The target was the pyruvate dehydrogenase E1 component beta subunit from Flavobacteriaceae.

Target sequence: MVCQYTGLKVIVPSNPYDAKGLLKAAIRDDDPVIFMESEQMYGDKGEVPEGEYILPIGVADIKRKGDDVTIVSFGKIIKEAYKAADELEKEGISCEIIDLRTVRPMDRKAILESVKKTNRLVVLEEAWPFGNVATEITYLVQSEAFDYLDAPVVKINTADTPAPYSPVLLKEWLPNHEDVIKAVKKVLYK

Starting minibinder sequence: SKFVKIANRLYKIFKKATKKYKKKKEKKGGKISEKDEKIVEMIQRISRLIRRKIYALNENLTKKNKKIIKKLLKIYIILTILFVKFIKKILKQ

In silico complex, binder last:
Amino acid sequence: MVCQYTGLKVIVPSNPYDAKGLLKAAIRDDDPVIFMESEQMYGDKGEVPEGEYILPIGVADIKRKGDDVTIVSFGKIIKEAYKAADELEKEGISCEIIDLRTVRPMDRKAILESVKKTNRLVVLEEAWPFGNVATEITYLVQSEAFDYLDAPVVKINTADTPAPYSPVLLKEWLPNHEDVIKAVKKVLYK
Amino acid sequence: SKFVKIANRLYKIFKKATKKYKKKKEKKGGKISEKDEKIVEMIQRISRLIRRKIYALNENLTKKNKKIIKKLLKIYIILTILFVKFIKKILKQ
């Protein structure tokens, strides 16, 4: 619902470097910007340069280059894609991982170029309050790159139930790296 | 299945040839004719259509579907040979 407002931008960084650079861009932006930060990331000590830098809104980042499958994700859950890609590398499977960073406007070009190279797409998202981003990504790829797909797009998201309040049950409800491995092997017909 | 393994092997051959082609295209302003580029794109599209059909039929291996897959694999092998030869021709220009 929130993503239906004209001009609204939605940013979901996955790490402190991206959070700092995109926050600076958001402050300078004339449109309203929703900036989704994790409390966990607030305490992270990732390498963030002291110098001033600004990262462009609406531009995705390729966190891992690969040739066999494209994984598109955003926010903290993307760490499960990193774990899955490390495991799959041991089997000779090369995953490309795209961090959207900005959900609205979405970097359509980055997604399409990667899928045209790998011919396979997996989308990893967790539940989030601003709509179904995976469906929008799937629609984009099916409408503009359908001829490049060797397999149907596989979407990995939370169980189709309300989120549990217990930390233990929440962990079981969220996608993990084994779900990503399974999805990658599905689109690779393995 | 055997069919998917063969299709995957042919796909890897196509990707290797495509990588060499892209390297040549990026060099010195891309001295590849528009006609040759269109032929490469057409062969690549045909290979994706064939591969996609093989994968879909392999999900239900009836006697009829096995027969169709075998025919598609024969076509895919021929197409792969033609593609590799065509790319080698482009690389020599």
């Amino acid at each position: 619902m929130v993503c239906q407002y004209t001009g609204l931008k939605v940013i979901v960084p996955s790490n402190p470097y991206d959070a700092k650079g995109l926050l600076k861009a958001a402050i300078r932006d004339d449109d309203p910007v929703i900036f989704m930060e994790s409390e966990q990331m607030y305490g992270d000590k990732g390498e963030v340069p002291e110098g001033e830098y600004i990262l462009p809104i609406g531009v995705a980042d390729i966190k891992r280059k690969g040739d066999d499958v494209t994984i598109v994700s955003f926010g903290k859950i993307i760490k499960e894609a990193y774990k899955a890609a490390d495991e799959l590398e041991k089997e000779g499977i090369s995953c490309e991982i795209i961090d959207l960073r900005t959900v609205r406007p979405m970097d359509r070009k980055a997604i399409l170029e990667s899928v045209k190279k790998t011919n396979r797409l997996v989308v990893l998202e967790e539940a989030w309050p601003f709509g179904n981003v995976a469906t929008e990504i799937t629609y984009l790829v099916q409408s503009e790159a359908f001829d490049y797909l060797d397999a149907p797009v596989v979407k990995i998201n939370t169980a189709d139930t309300p989120a549990p309040y217990s930390p233990v049950l929440l962990k079981e409800w969220l996608p993990n790296h084994e779900d990503v491995i399974k999805a990658v092997k599905k689109v690779l017909y393995k | 299945s055997k069919f998917v393994k063969i299709a995957n092997r042919l796909y890897k051959i196509f990707k290797k040839a495509t990588k060499k082609y892209k390297k040549k295209k990026e060099k010195k302003g891309g001295k590849i004719s528009e006609k040759d580029e269109k032929i490469v794109e057409m062969i690549q599209r045909i290979s994706r259509l064939i591969r996609r059909k093989i994968y879909a039929l392999n999900e239900n291996l009836t006697k009829k579907n096995k027969k169709i897959i075998k025919k598609l694999l024969k076509i895919y092998i021929i197409l792969t040979i033609l593609f590799v030869k065509f790319i080698k021709k482009i690389l020599k220009q």

All structures and binding outcomes described here were computed, and none was measured.

## Round 1

N8A/Y11F/K15A was predicted to weaken binding greatly relative to the starting design. In the binder's first helix, Tyr11 had hydrogen-bonded to target Asn119 and the Thr118 backbone while resting against Asn119 and Arg120. Binder Lys15 had bonded to the backbone of target Asp67, and binder Asn8 had only grazed target Leu188. The variant could not be placed reliably and was discarded. Losing the tyrosine hydroxyl and the lysine amine plausibly cost the helix its polar attachments.

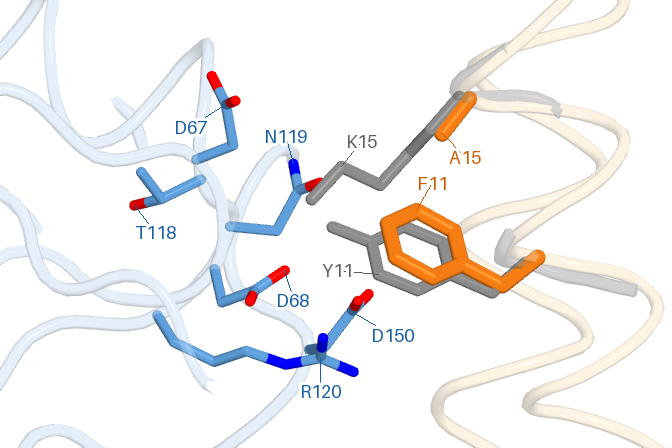
Y11F/K15A is overlaid on the earlier pose near target Asp67, Thr118, Asn119 and Arg120, with old side chains gray, new ones orange and target residues blue. These views use one predicted model apiece and draw its polar contacts as dashes; the text follows the consensus of the predictions, so the two can differ.

## Round 2

With R45G/R48V, predicted affinity fell sharply, and the starting design was retained. In the binder's second helix, Arg45 had formed a salt bridge with target Asp147. Binder Arg48 had hydrogen-bonded to the backbone of that aspartate and lain against target Tyr148. No dependable pose emerged, but neither glycine nor valine has the reach or the side-chain donors for those bonds. Glycine may also have destabilized the helix.

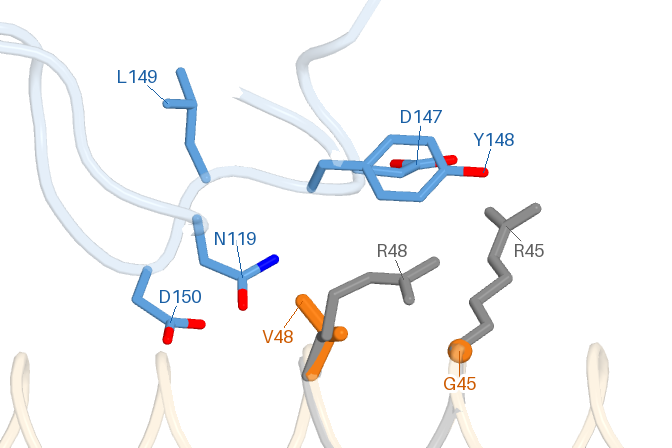
R45G/R48V is superimposed on the earlier pose beside target Asp147 and Tyr148.

## Round 3

R48L/R51N/Y55V was far inferior to the starting design by the score and was dropped. Besides binder Arg48, it removed binder Arg51, which had formed a salt bridge with target Asp150 close to the positive charge of target Arg120. It also removed binder Tyr55, which had hydrogen-bonded to target Arg120 and leaned on target Tyr189. The variant's placement was uncertain. Shortening all these side chains probably stripped the second helix of much of its contact surface, although their separate effects were unresolved.

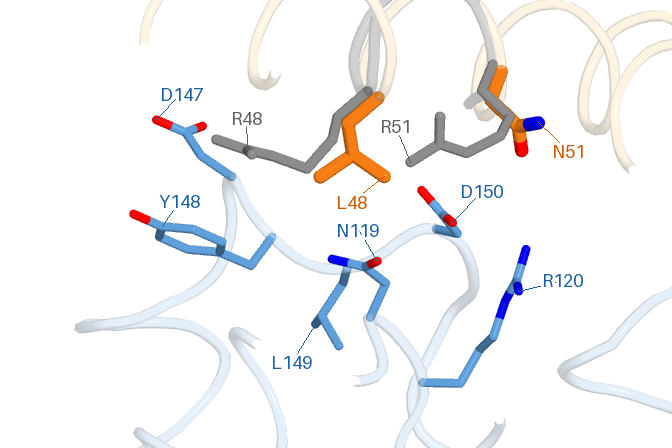
R48L/R51N is laid onto the earlier pose near target Arg120, Asp147, Tyr148 and Asp150.

## Round 4

The predicted effect of N8K/Y11G/R52I was strongly negative, so the starting design remained the best design so far. Binder Arg52 had hydrogen-bonded to the backbone of target Phe146 and Leu149, which an isoleucine side chain cannot do. Glycine at binder position 11 left nothing to replace the tyrosine against target Asn119 and Arg120, while lysine added charge at binder position 8, previously a marginal contact. No reliable complex was obtained, perhaps because both interface helices lost attachments together.

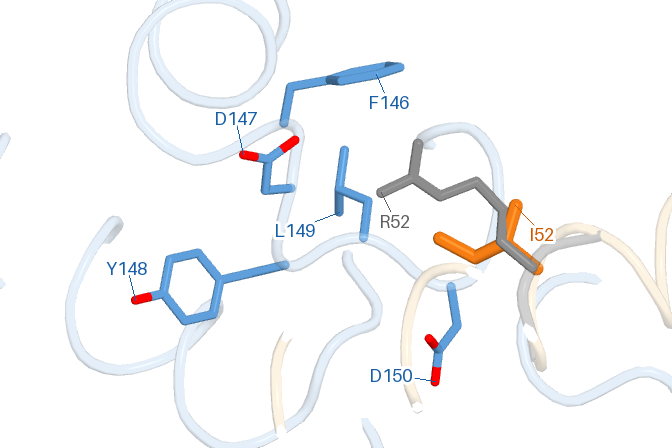
R52I is overlaid on the earlier pose beside target Phe146, Leu149 and Asp150.

## Round 5

K15E/R51E/Y55F caused a large fall in predicted affinity and was not kept. Glutamates replaced the binder's basic residues near target Asp67 and Asp150, and phenylalanine removed the hydroxyl from a binder residue that had hydrogen-bonded to target Arg120. Repulsion from the target's aspartates was a reasonable explanation, but the variant gave no trustworthy pose in which to check it.

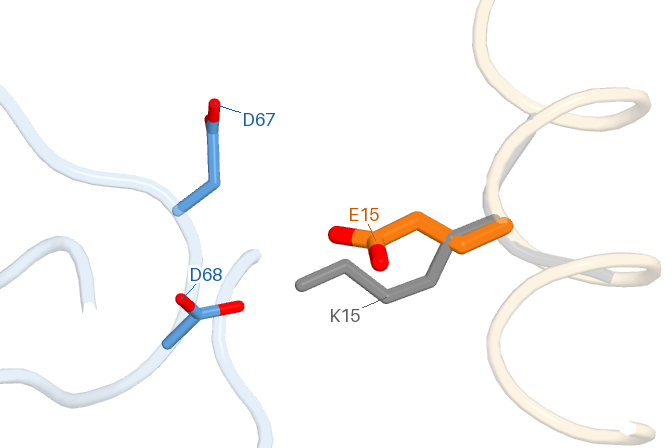
K15E is superimposed on the earlier pose near target Asp67 and Asp68.

## Round 6

K15V/R45Q was inferior to the starting design by the score, though less severely than the preceding variants, and was set aside. Valine could not reproduce the bond from binder Lys15 to the backbone of target Asp67. Glutamine kept binder position 45 polar but lacked the charge for a salt bridge with target Asp147. Either loss could have contributed, and the binding geometry was again unresolved.

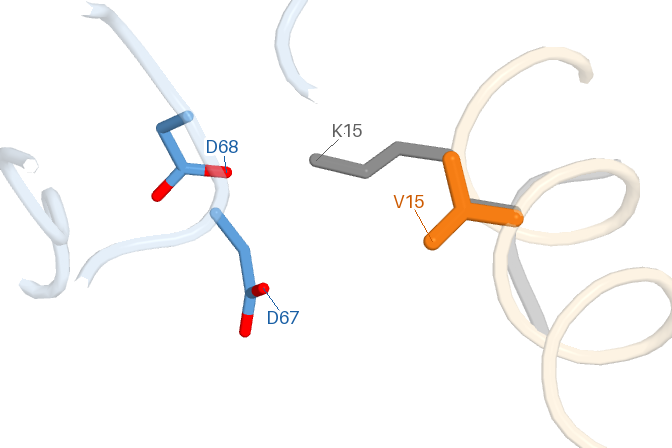
K15V is laid onto the earlier pose beside target Asp67 and Asp68.

## Round 7

Y11R/K22R/I81K was predicted to strengthen binding greatly, and all three edits were carried forward. Like the tyrosine before it, binder Arg11 hydrogen-bonded to target Asn119 and the Thr118 backbone and lay against Arg120. It also reached the backbone of target Asp67 and formed a salt bridge with target Asp68. A long, positively charged donor apparently suited these acidic and polar loops despite the like charge of target Arg120.

Elsewhere, binder Lys15 switched from the backbone of target Asp67 to Asn119, binder Arg51 gained a hydrogen bond to the same asparagine, and binder Glu59 settled against target Tyr189. Binder positions 22 and 81, in the first and third helices, made no persistent target contact before or after. The contacts therefore pointed toward Y11R, but that edit was not tested alone.

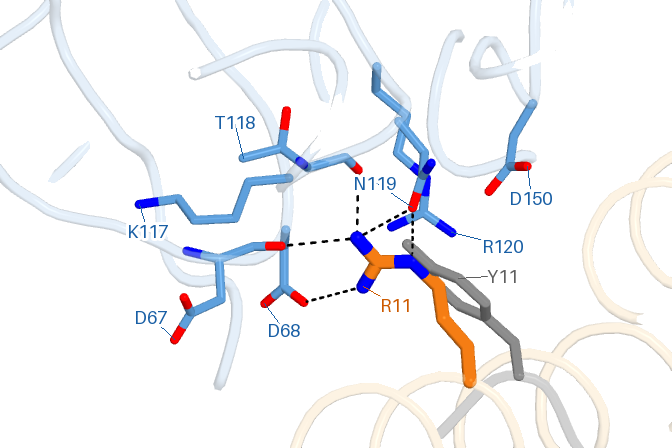
Y11R is shown with target Asp67, Asp68, Thr118, Asn119 and Arg120.

## Round 8

After R52D/E59D, predicted affinity fell far below that of the round 7 design, which was retained. Aspartate at binder position 52 could not donate the arginine's hydrogen bonds to the backbone of target Phe146 and Leu149, and it may have been repelled by target Asp147 and Asp150. The shorter acid at binder position 59 may also have fallen short of target Tyr189. The variant had no well-defined pose.

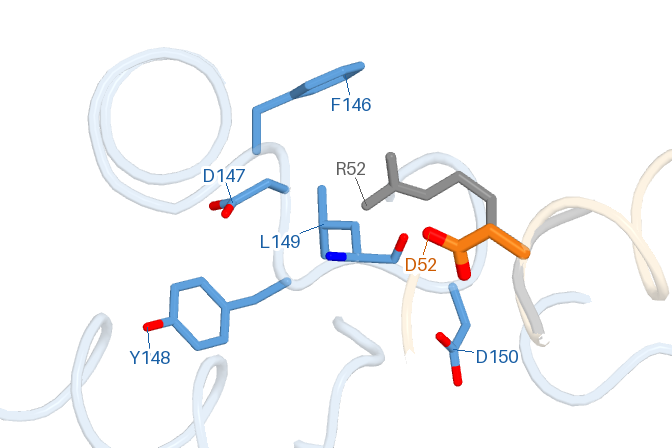
R52D is overlaid on the earlier pose near target Phe146, Asp147, Leu149 and Asp150.

## Round 9

K12A/R51M was far superior by the score and became the best design so far. Binder Lys12 had only brushed target Asp68 and Gly92, and the alanine made no lasting contact. Binder Arg51 had bonded to target Asn119 and paired with Asp150, whereas methionine made only slight contact with target Arg120 and Asp150.

The first helix also changed partners. Binder Arg11 gave up its bonds to target Asp67, Asp68 and Thr118 and moved against Asp150, while binder Asn8 gained hydrogen bonds to the backbone of target Leu188 and Tyr189. A neutral residue at binder position 51 may have relieved the crowding of positive charge around target Arg120 and freed target Asp150 for binder Arg11. On that reading, giving up a salt bridge allowed a better overall arrangement.

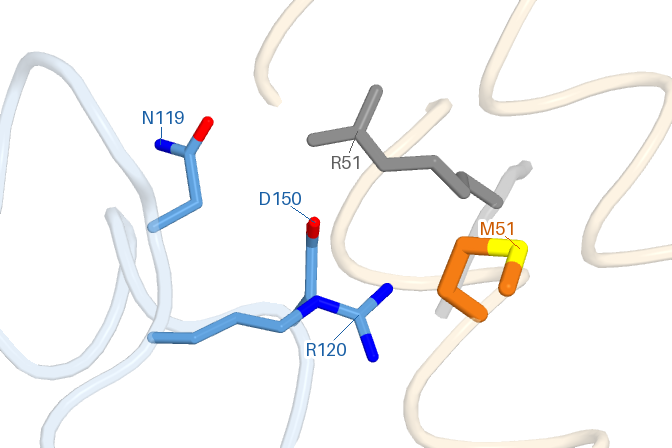
R51M is shown beside target Asn119, Arg120 and Asp150.

## Round 10

R11M/E59Y had a strongly negative predicted effect and was rejected. In the best design so far, binder Arg11 hydrogen-bonded to target Asn119 and formed a salt bridge with Asp150, while binder Glu59 scarcely reached target Tyr189. No reliable placement was found for the variant. With methionine at both binder positions 11 and 51, target Asp150 probably lacked a charged partner, although the bulky new tyrosine could also have interfered.

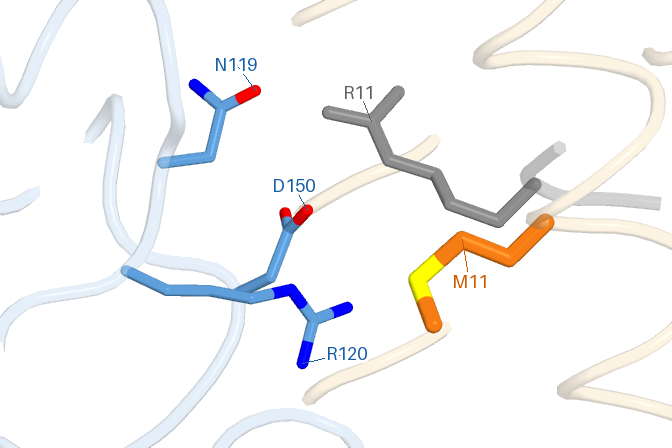
R11M is shown near target Asn119, Arg120 and Asp150.

## Round 11

K20L/M51R was predicted to weaken binding substantially, and the round 9 design stayed in place. The restored binder Arg51 again bonded to target Asn119 and Asp150, close to Arg120. Binder Arg11 returned to target Asp67, Asp68 and Thr118, and binder Asn8 lost its bonds to the backbone of target Leu188 and Tyr189.

Binder position 20 made no sustained target contact with either side chain. Because the contacts reverted while binder Ala12 remained, position 51 was the likelier source of the round 9 gain, though an indirect effect of K20L could not be excluded.

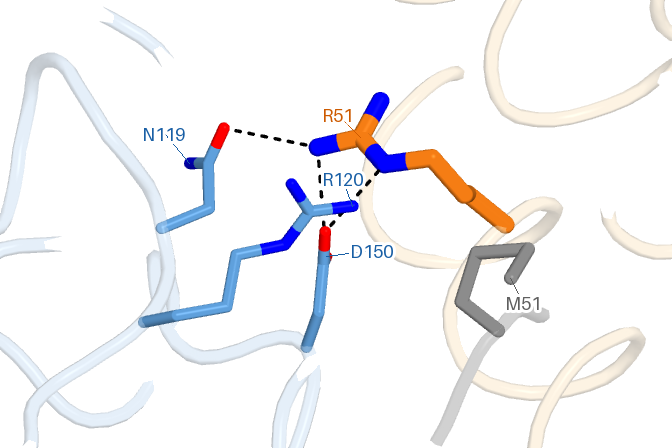
M51R is shown with target Asn119, Arg120 and Asp150.

## Round 12

With K15R/R48K, predicted affinity fell steeply, and neither edit was kept. Binder Lys15 had hydrogen-bonded to target Asn119 and the Thr118 backbone. Binder Arg48 had lain along target Asn119, Asp147 and Tyr148 and bonded to the Asp147 backbone. Both edits preserved charge, yet the variant could not be positioned with confidence. This suggested that side-chain length or donor geometry mattered at one or both sites.

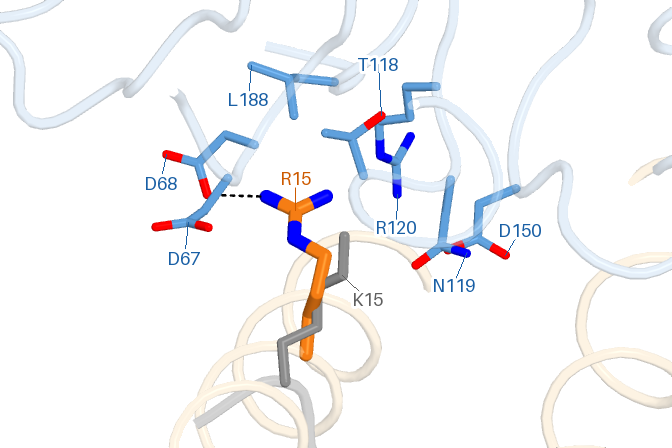
K15R is shown near target Asp67, Thr118 and Asn119.

## Round 13

R11Q/R48L/Y55H was far inferior by the score to the best design so far and was discarded. Glutamine removed the charge that binder Arg11 had offered target Asp150, and leucine removed the donor that binder Arg48 had offered the backbone of target Asp147. Binder Tyr55 had nestled among target Arg120, Asp150, Ala151 and Tyr189, a site that the smaller histidine might fill poorly. The pose was uncertain, and the loss could not be assigned to one edit.

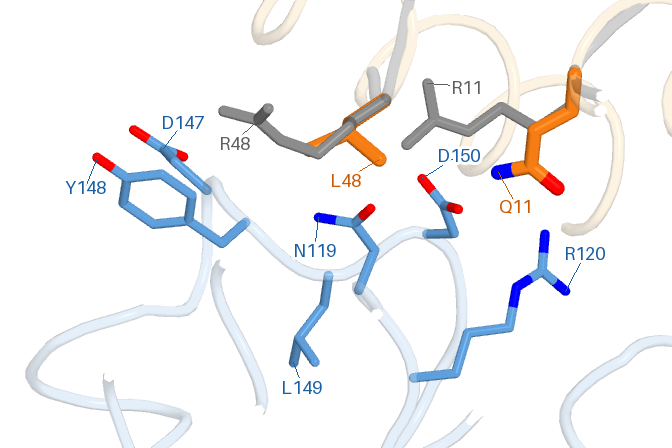
R11Q/R48L is superimposed on the earlier pose beside target Asn119, Asp147, Tyr148 and Asp150.

## Round 14

The predicted effect of R22D/Y55F was large and negative, leaving the best design so far unchanged. Although binder Arg22 had lacked a stable contact in round 7, in the round 9 design it rested on target Lys117 and hydrogen-bonded to the backbone of Lys116 and Lys117. Aspartate could not donate such bonds. Phenylalanine kept the ring at binder position 55 but lacked the hydroxyl for bonding to target Arg120. Either change might explain why no convincing pose was found.

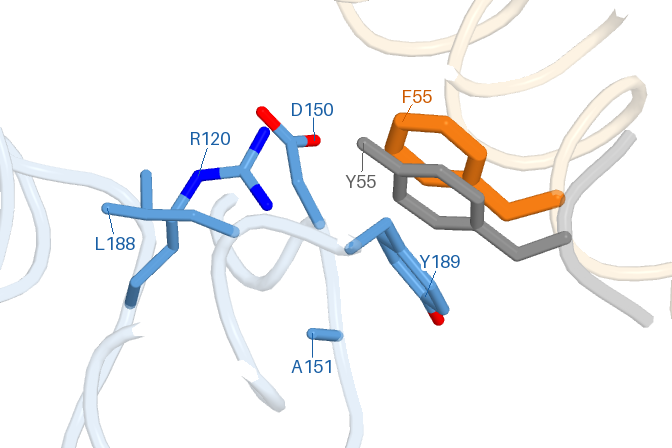
Y55F is shown among target Arg120, Asp150, Ala151 and Tyr189.

## Round 15

V4A/R11K/K19E was predicted to weaken binding greatly and was not adopted. Alanine trimmed binder Val4, which had sat against target Tyr189, and glutamate reversed the charge of binder Lys19, which had formed a salt bridge with target Asp67. Lysine kept binder position 11 positive but may have been unable to span target Asn119 and Asp150 as arginine had. The variant had no dependable pose, and these possible causes remained entangled.

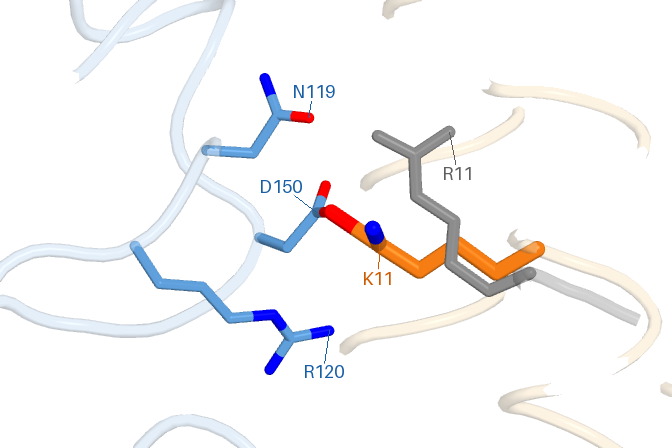
R11K is shown beside target Asn119, Arg120 and Asp150.

## Final design

The best design overall came from round 9 and carried Y11R/K12A/K22R/R51M/I81K. It was far superior to the starting design by the score, and its interface was predicted with confidence.

Final sequence: SKFVKIANRLRAIFKKATKKYRKKKEKKGGKISEKDEKIVEMIQRISRLIMRKIYALNENLTKKNKKIIKKLLKIYIILTKLFVKFIKKILKQ

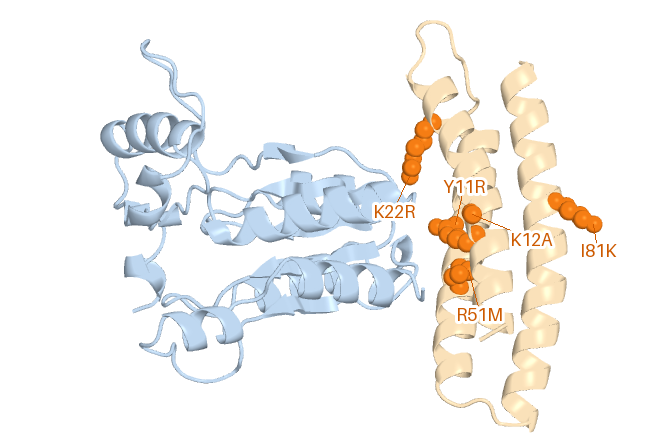
The final complex is shown with the target pale blue, the binder pale orange and the side chains that differ from the start as orange spheres.

The predictions favored two helices presenting long hydrogen-bond donors to the target's aspartates and exposed backbone. On the first helix, binder Arg11 engaged target Asn119 and Asp150, binder Lys15 met target Thr118 and Asn119, binder Lys19 paired with target Asp67, and binder Arg22 held the backbone of target Lys116 and Lys117. Binder Val4 and Asn8 supplied a nonpolar contact and backbone bonds around target Tyr189.

On the second helix, the predictions favored binder Arg48 and Arg52 along target residues 146 to 150, and binder Tyr55, with both ring and hydroxyl, beside target Arg120 and Tyr189. With binder Arg11 present, neutral methionine appeared preferable to arginine at binder position 51.

The predictions disfavored variants with acidic replacements at these basic positions, shortened donors, no hydroxyl at binder position 55, or lysine and arginine exchanges at binder positions 11, 15 and 48. Because every round combined edits, these preferences for individual positions remained inferences.